# Shaping a minibinder against NAD(P)H-dependent oxidoreductase subunit E

A surface that mixes hydrophobic and charged groups poses a chemical dilemma: a binder must cover the former without depriving the latter of water or hydrogen-bond partners. The site considered here, on NAD(P)H-dependent oxidoreductase subunit E from an Erysipelotrichaceae bacterium, is such a surface, formed by an acidic, partly hydrophobic loop and its flanking helices.

Target sequence: MNDEERSLLIKLITSYEDDFLGVDQTSLLACLKDIQATFGLIPEEALSLMSTQLKTSPAILRGLILRSPSLRTETKVHTITLCNGERCSNRGSEAFIRSVEKALGISVGSKTKDGRFELKTQRCLHRCEFGINVNIDASEHTQMTLEKLLSELKKI

Starting minibinder, 78 residues: SHMEEEARRFLRSKGASEREIEEFLRKLRPLERLAERVKRGEISWEEFKHAVRKVPFSYIEYLAFKQVLKRLVEMARQ

A model of the two together, with the target as the first chain:
């Protein structure tokens, strides 16, 4: 997204910061529909900007989008990279991988049904001494548990 | 009023039925009267804001209200 598009998006979102009306689910939905009317879809960046400017969360916004069949988001696939090397195996990485597969309903090498996440493995993430390691895109995470991973995925 | 006519035109352009338009106007008219009471000093600006925020607008009604909001606020401030 270029600077002109970002500026337009920010102005659009700002018009919903109206102190008089306040912010509720109807105003959030209206903002999402305005964004889509302007850009053709709801850019991924719109969710983060709206969350910041309108003091809400990406989870709330995605919930509204899910309940609104006319709204379409930019499809971005986030890569979850799980360690499967020998050192990580000794720390329970195989069981962790199985638990992630079960929780997401997919196998390593596949994407979730909504197309938002894909699972990959890598033999060495260079952090094996720090527990179970996971990369979410470029973000490095150590001492990972299933609960913590699922919490991190809700943030995006 | 000009505000009501503006809202009516907007709602028609979006395909609202006359029943839907009248339903919105039934929500708008009390707010117009409250705006006049603010102007006369009978209620505070904060009481007015609170009352407006409590009105249950559907999506299309919210859009219609945004079209006339500036006029409603100006009415309260005259």
């Amino acid at each position: 997204m270029n600077d002109e598009e970002r500026s337009l998006l920010i102005k659009l979102i700002t018009s919903y910061e109206d102190d008089f009306l306040g912010v509720d689910q109807t105003s959030l939905l209206a903002c999402l529909k305005d964004i889509q009317a302007t850009f053709g879809l709801i850019p991924e960046e719109a969710l983060s900007l709206m969350s910041t400017q309108l003091k809400t969360s990406p989870a709330i916004l995605r919930g509204l989008i899910l309940r609104s069949p006319s709204l379409r988001t930019e499809t971005k696939v986030h890569t979850i990279t799980l360690c499967n090397g020998e050192r990580c195996s000794n720390r329970g990485s195989e069981a962790f991988i199985r638990s992630v597969e079960k929780a997401l309903g997919i196998s390593v090498g596949s994407k979730t049904k909504d197309g938002r996440f894909e699972l990959k493995t890598q033999r060495c993430l260079h952090r094996c001494e720090f527990g179970i390691n996971v990369n979410i895109d470029a973000s490095e995470h150590t001492q990972m548990t299933l609960e913590k991973l699922l919490s991190e995925l809700k943030k995006i | 009023s000009h505000m009501e006519e503006e809202a009516r035109r907007f709602l028609r352009s979006k395909g609202a039925s006359e029943r839907e338009i009248e339903e919105f106007l039934r929500k708008l008219r009390p707010l117009e009267r409250l705006a006049e009471r603010v102007k006369r000093g009978e209620i505070s600006w904060e009481e007015f804001k609170h009352a407006v925020r409590k009105v249950p607008f559907s999506y299309i009604e919210y859009l219609a209200f945004k079209q006339v909001l500036k006029r409603l606020v100006e009415m309260a401030r005259q």

All structures and binding outcomes described here are computed rather than measured. Each round applies mutations to the working design, the best binder so far. Initially this is the starting sequence, which cannot be placed on the target with confidence.

## 1. Positions 49 and 57

Relative to the working design, p.Lys49Arg + p.Phe57His is predicted to favor complex formation strongly. A defined interface appears: Arg49, in helix 3, rests against target Phe20, while His57, in the following loop, hydrogen-bonds to target Asp24 and Thr26. Flat guanidinium plausibly suits an aromatic neighbor, and imidazole a polar patch, although their contributions cannot be separated. Both mutations are carried forward.

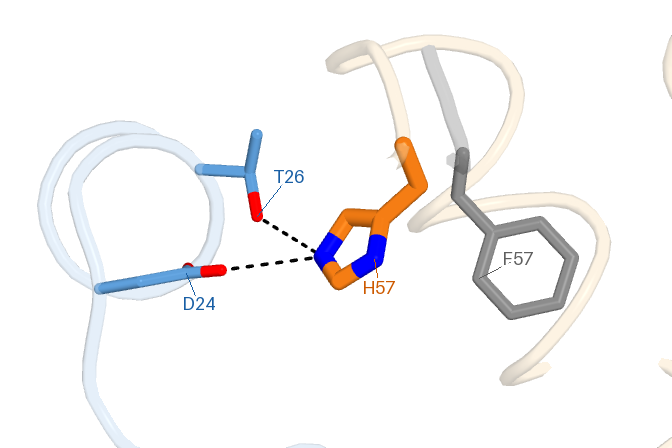
Binder p.Phe57His beside target Asp24 and Thr26, with the old side chain gray, the new one orange and target residues blue. Each close-up shows one of several predicted models, with close polar atoms joined by dashes; the text counts only contacts that most of the models share.

## 2. Positions 45 and 73

The computed verdict on p.Trp45Phe + p.Val73Ile is improved binding. These positions, in helices 3 and 4 respectively, touch target Phe20 both before and after mutation. A smaller ring and a longer branched chain may together fit around it more closely. Both enter the working design.

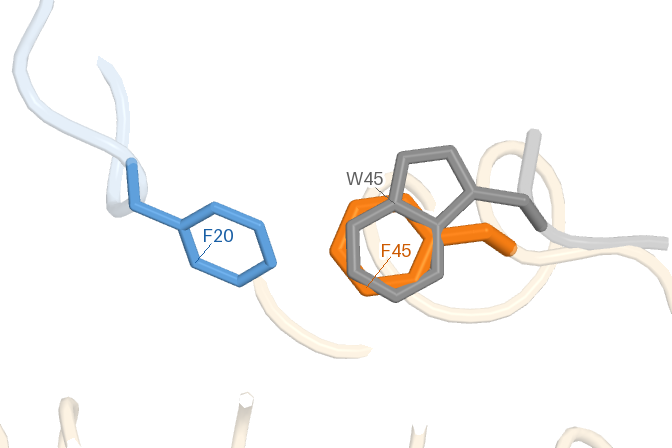
Binder p.Trp45Phe beside target Phe20.

## 3. Positions 45, 49, 54 and 57

The p.Phe45Tyr + p.Arg49Lys + p.Lys54Arg + p.His57Phe variant is expected to lose much of its affinity. Tyr45 and Lys49 still meet target Phe20, and position 54 remains without a lasting contact. Phe57, however, forfeits the histidine's hydrogen bonds and only grazes target Thr26. Elsewhere, binder Tyr62 loses its hydrogen bond to target Asp19, while binder Lys66 gains a salt bridge to target Asp18. Reversal of round 1 is a likely cause of the decline, and the variant is discarded.

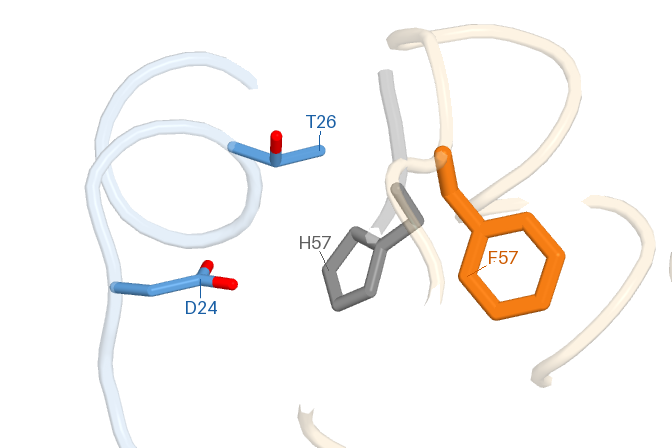
Binder p.His57Phe beside target Asp24 and Thr26.

## 4. Positions 48, 49, 69 and 73

In the computational screen, p.Phe48Trp + p.Arg49Val + p.Leu69Asp + p.Ile73Leu is predicted to weaken binding greatly. The original residues all gather around target Phe20 from helices 3 and 4, whereas the variant has no reliable placement. A carboxylate beside that ring, or the reshaped packing, may be responsible. The working design stands.

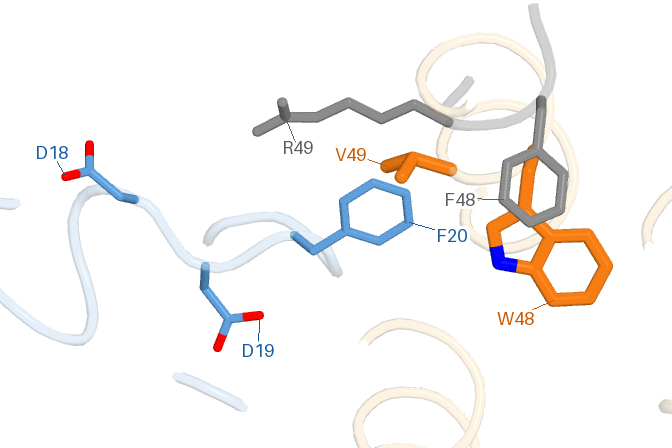
Binder p.Arg49Val + p.Phe48Trp, overlaid on the earlier pose, near target Asp18, Asp19 and Phe20.

## 5. Positions 48, 52, 58 and 62

Relative to the working design, p.Phe48Leu + p.Val52Tyr + p.Ser58Val + p.Tyr62Lys is predicted to disfavor complex formation strongly. Previously, Phe48 and Val52 contact target Phe20, and Ser58 brushes target Thr26. Tyr62, in helix 4, spans target Asp19, Leu21, Thr26, Ser27 and Ala30, a surface that a slender, charged lysine probably covers poorly. No convincing complex emerges, and nothing is retained.

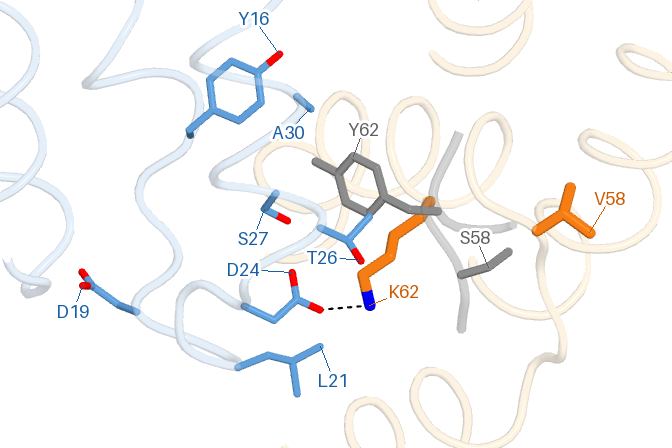
Binder p.Tyr62Lys + p.Ser58Val near target Asp19, Leu21, Thr26, Ser27 and Ala30.

## 6. Positions 56 and 62

The computed verdict on p.Pro56Leu + p.Tyr62Phe is sharply reduced binding. Phenylalanine keeps the ring but lacks the hydroxyl that presumably bonds to target Asp19. Pro56 makes no persistent target contact, yet may stiffen the binder's loop. Either change could explain why the bound orientation becomes uncertain, and both are dropped.

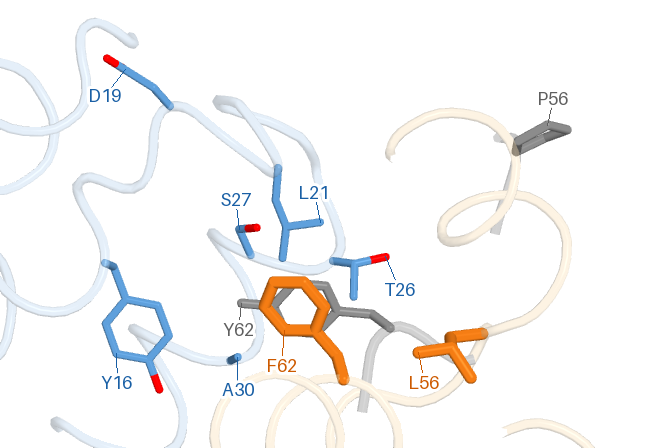
Binder p.Tyr62Phe + p.Pro56Leu near target Asp19, Leu21 and Thr26.

## 7. Positions 58, 59, 63 and 69

The p.Ser58His + p.Tyr59Trp + p.Leu63Met + p.Leu69Ser variant is expected to gain affinity. In helix 4, Met63 reaches target Ala30, Lys33 and Asp34, where leucine has no stable contact, and Trp59 presents a larger ring to the same target Leu29, Ala30 and Lys33 as tyrosine. Position 58 still only skims target Thr26, and position 69 stays against target Phe20.

Hydrogen bonds also shift: binder Arg49 and Tyr62 gain them to the backbone of target Asp19 and Gly22, respectively, while His57 loses those to target Asp24 and Thr26. Broader coverage of the target helix may underlie the gain, but no mutation is isolated. All four join the working design.

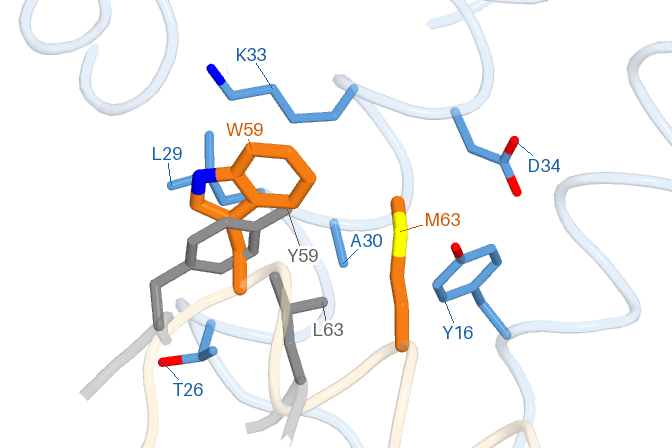
Binder p.Tyr59Trp + p.Leu63Met near target Leu29, Ala30, Lys33 and Asp34.

## 8. Positions 49 and 69

In the screen, p.Arg49Lys + p.Ser69Leu is predicted to weaken binding greatly. Both positions still touch target Phe20. Lys49 keeps the backbone hydrogen bond to target Asp19 and adds a salt bridge with it, while Leu69 also reaches target Leu21. These apparently favorable contacts do not explain the result. The pair is rejected.

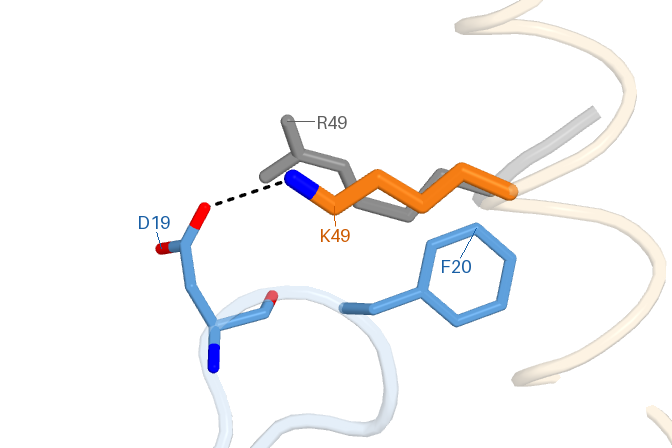
Binder p.Arg49Lys beside target Asp19 and Phe20.

## 9. Positions 53, 57, 62 and 73

Relative to the working design, p.Arg53Ser + p.His57Arg + p.Tyr62Arg + p.Ile73Lys is predicted to disfavor association strongly. Arg53, in helix 3, hydrogen-bonds to the backbone of target Asp19 and Phe20, probably beyond a serine's reach. The other mutations bring positive charge to positions that lie against target Thr26, Leu21 and Phe20. The variant lacks a dependable binding mode and is set aside.

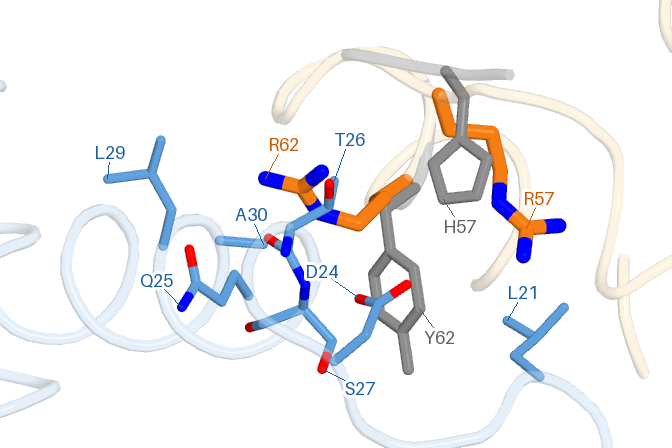
Binder p.Tyr62Arg + p.His57Arg, overlaid on the earlier pose, near target Leu21, Asp24 and Thr26.

## 10. Positions 49, 53, 62 and 72

The computed verdict on p.Arg49Tyr + p.Arg53Lys + p.Tyr62Trp + p.Leu72Glu is much poorer binding. Both arginines that hold the target loop's backbone are replaced, and tryptophan may be too bulky for the space beside target Tyr16 and Leu21. Leu72, in helix 4, has no steady contact to lose. Placement becomes uncertain, and the working design is kept.

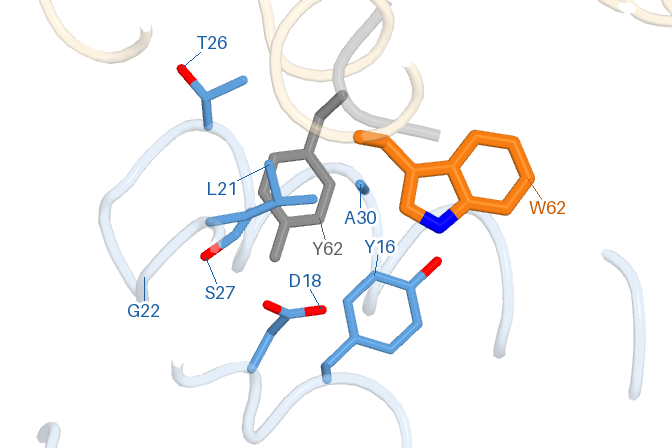
Binder p.Tyr62Trp, overlaid on the earlier pose, near target Tyr16, Leu21 and Gly22.

## 11. Positions 59 and 62

The p.Trp59Gln + p.Tyr62His variant is expected to suffer a large loss of affinity. Smaller, more polar side chains replace the rings covering target Leu29 and Lys33 on one side and target Tyr16 and Leu21 on the other. Reduced hydrophobic burial may explain the absence of a well-defined complex. Neither mutation is adopted.

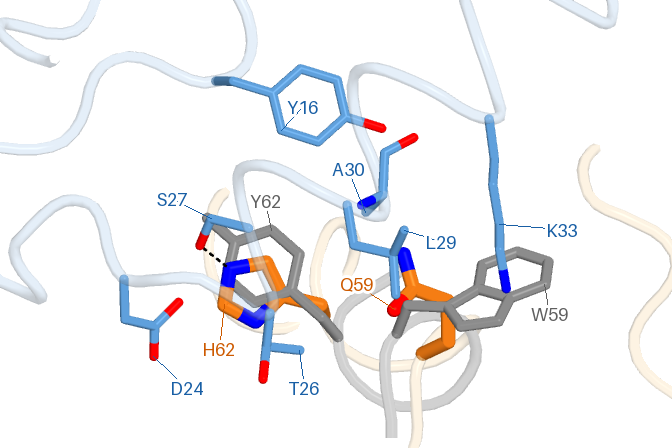
Binder p.Tyr62His + p.Trp59Gln near target Tyr16, Leu29, Ala30 and Lys33.

## 12. Positions 57, 59, 62 and 63

In the screen, p.His57Phe + p.Trp59Tyr + p.Tyr62Asn + p.Met63Pro is predicted to weaken binding severely. The original residues line the target helix from Thr26 to Asp34, but the variant cannot be positioned reliably. Tyr59 is compatible with earlier complexes, so likelier causes are the missing ring at 62, distortion of helix 4 by proline, or the return of Phe57. The variant is discarded.

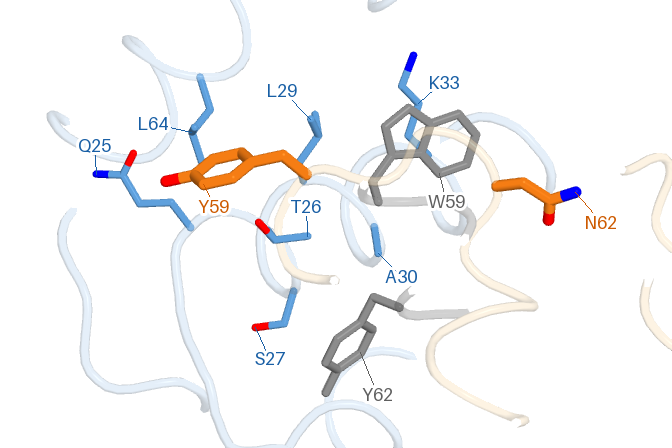
Binder p.Tyr62Asn + p.Trp59Tyr, overlaid on the earlier pose, near target Ser27, Leu29, Ala30 and Lys33.

## 13. Positions 57, 63, 66 and 69

Relative to the working design, p.His57Met + p.Met63Phe + p.Lys66His + p.Ser69Pro is predicted to disfavor complex formation strongly. Lys66, in helix 4, hydrogen-bonds to target Ser15 and lies against target Tyr16, contacts that histidine may be too short to keep. Proline could disrupt that helix beside target Phe20, and the other changes may disturb packing at target Thr26 and Ala30. No credible pose results, and none is retained.

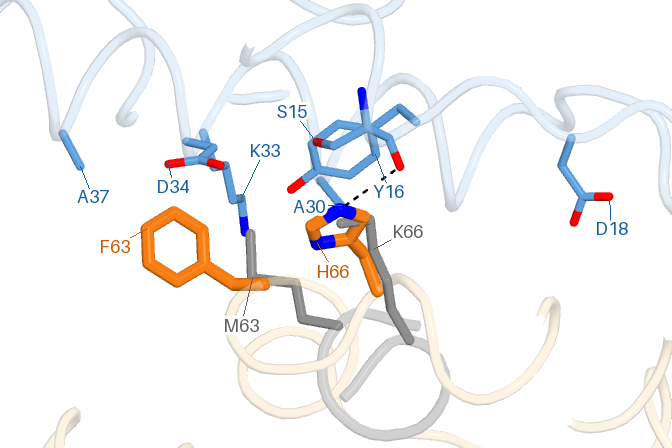
Binder p.Met63Phe + p.Lys66His near target Ser15, Tyr16, Ala30, Lys33 and Asp34.

## 14. Positions 62 and 66

The computed verdict on p.Tyr62Asp + p.Lys66Glu is greatly reduced binding. Carboxylates replace two neighbors of target Tyr16, probably sacrificing packing while repelling the acidic target loop. The variant has no clear bound arrangement, and the working design stands.

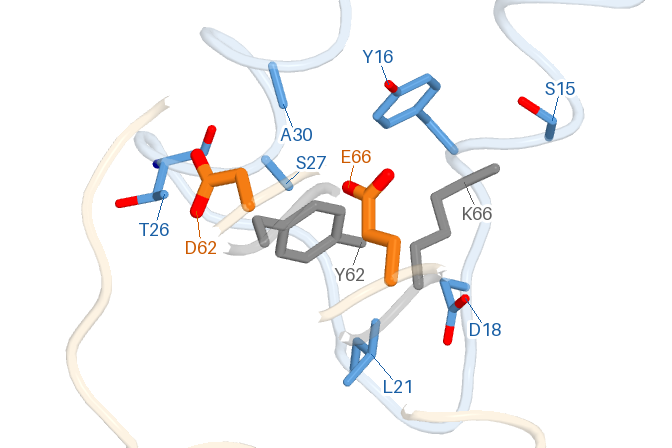
Binder p.Tyr62Asp + p.Lys66Glu, overlaid on the earlier pose, near target Ser15, Tyr16, Asp18 and Leu21.

## 15. Positions 62 and 63

The p.Tyr62Arg + p.Met63Tyr variant is expected to lose much of its affinity. Arginine may fail to reproduce the tyrosine's fit at target Leu21 and Gly22, and a rigid ring may not follow methionine's path along target Lys33 and Asp34. The complex is poorly defined, and both mutations are dropped.

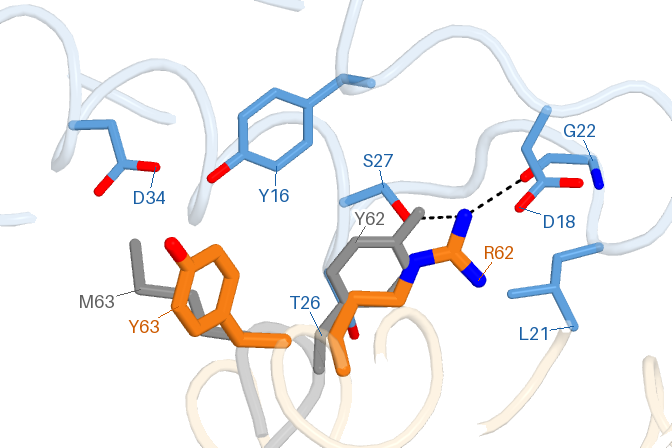
Binder p.Tyr62Arg + p.Met63Tyr near target Tyr16, Leu21, Gly22 and Asp34.

## 16. Positions 48, 53, 57 and 73

In the screen, p.Phe48Arg + p.Arg53Ala + p.His57Tyr + p.Ile73Lys is predicted to weaken binding greatly. Charges replace two hydrophobic partners of target Phe20, alanine cannot supply Arg53's hydrogen bonds, and a larger ring replaces the histidine beside target Thr26. Any of these could account for the lack of a trustworthy pose. The variant is rejected.

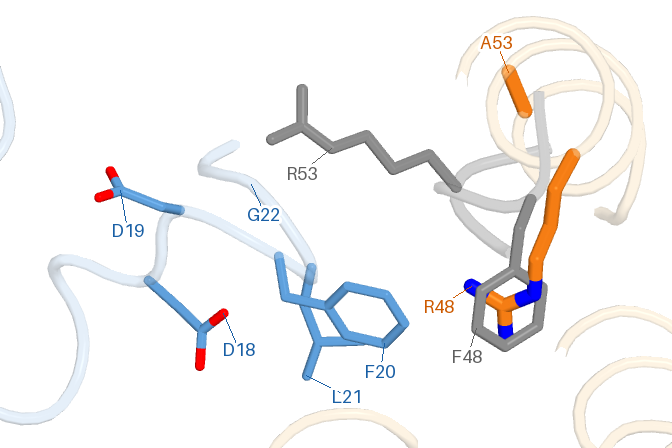
Binder p.Arg53Ala + p.Phe48Arg, overlaid on the earlier pose, near target Asp19, Phe20 and Leu21.

## What the predictions favor

The best design overall is that of round 7, which has a confidently modelled interface and far better predicted binding than the start. It carries p.Trp45Phe + p.Lys49Arg + p.Phe57His + p.Ser58His + p.Tyr59Trp + p.Leu63Met + p.Leu69Ser + p.Val73Ile.

Final sequence: SHMEEEARRFLRSKGASEREIEEFLRKLRPLERLAERVKRGEISFEEFRHAVRKVPHHWIEYMAFKQVSKRLIEMARQ

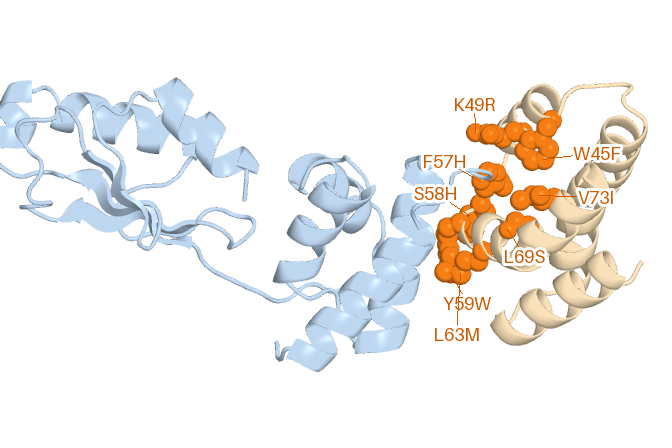
The final complex, with the target pale blue, the binder pale orange and side chains that differ from the start as orange spheres.

The predictions favor a largely hydrophobic enclosure for target Phe20, built from binder Phe45, Phe48, Val52 and Ile73 and completed by Arg49 and Ser69, with binder Phe65 against target Leu21. Long, basic side chains supply hydrogen bonds: Arg49 and Arg53 to the target loop's backbone, and Lys66 to target Ser15. Along the target helix, the preferred combination is histidine at binder position 57, a large aromatic at 59 and flexible methionine at 63. Binder Tyr62 bridges the target's loop and helices, and every variant replacing it fares far worse, although each also carries other mutations.

With the same caveat, the predictions argue against new charges around target Phe20, acidic residues at binder positions 62 and 66, proline in helix 4, and lysine at 49, even where it adds a salt bridge.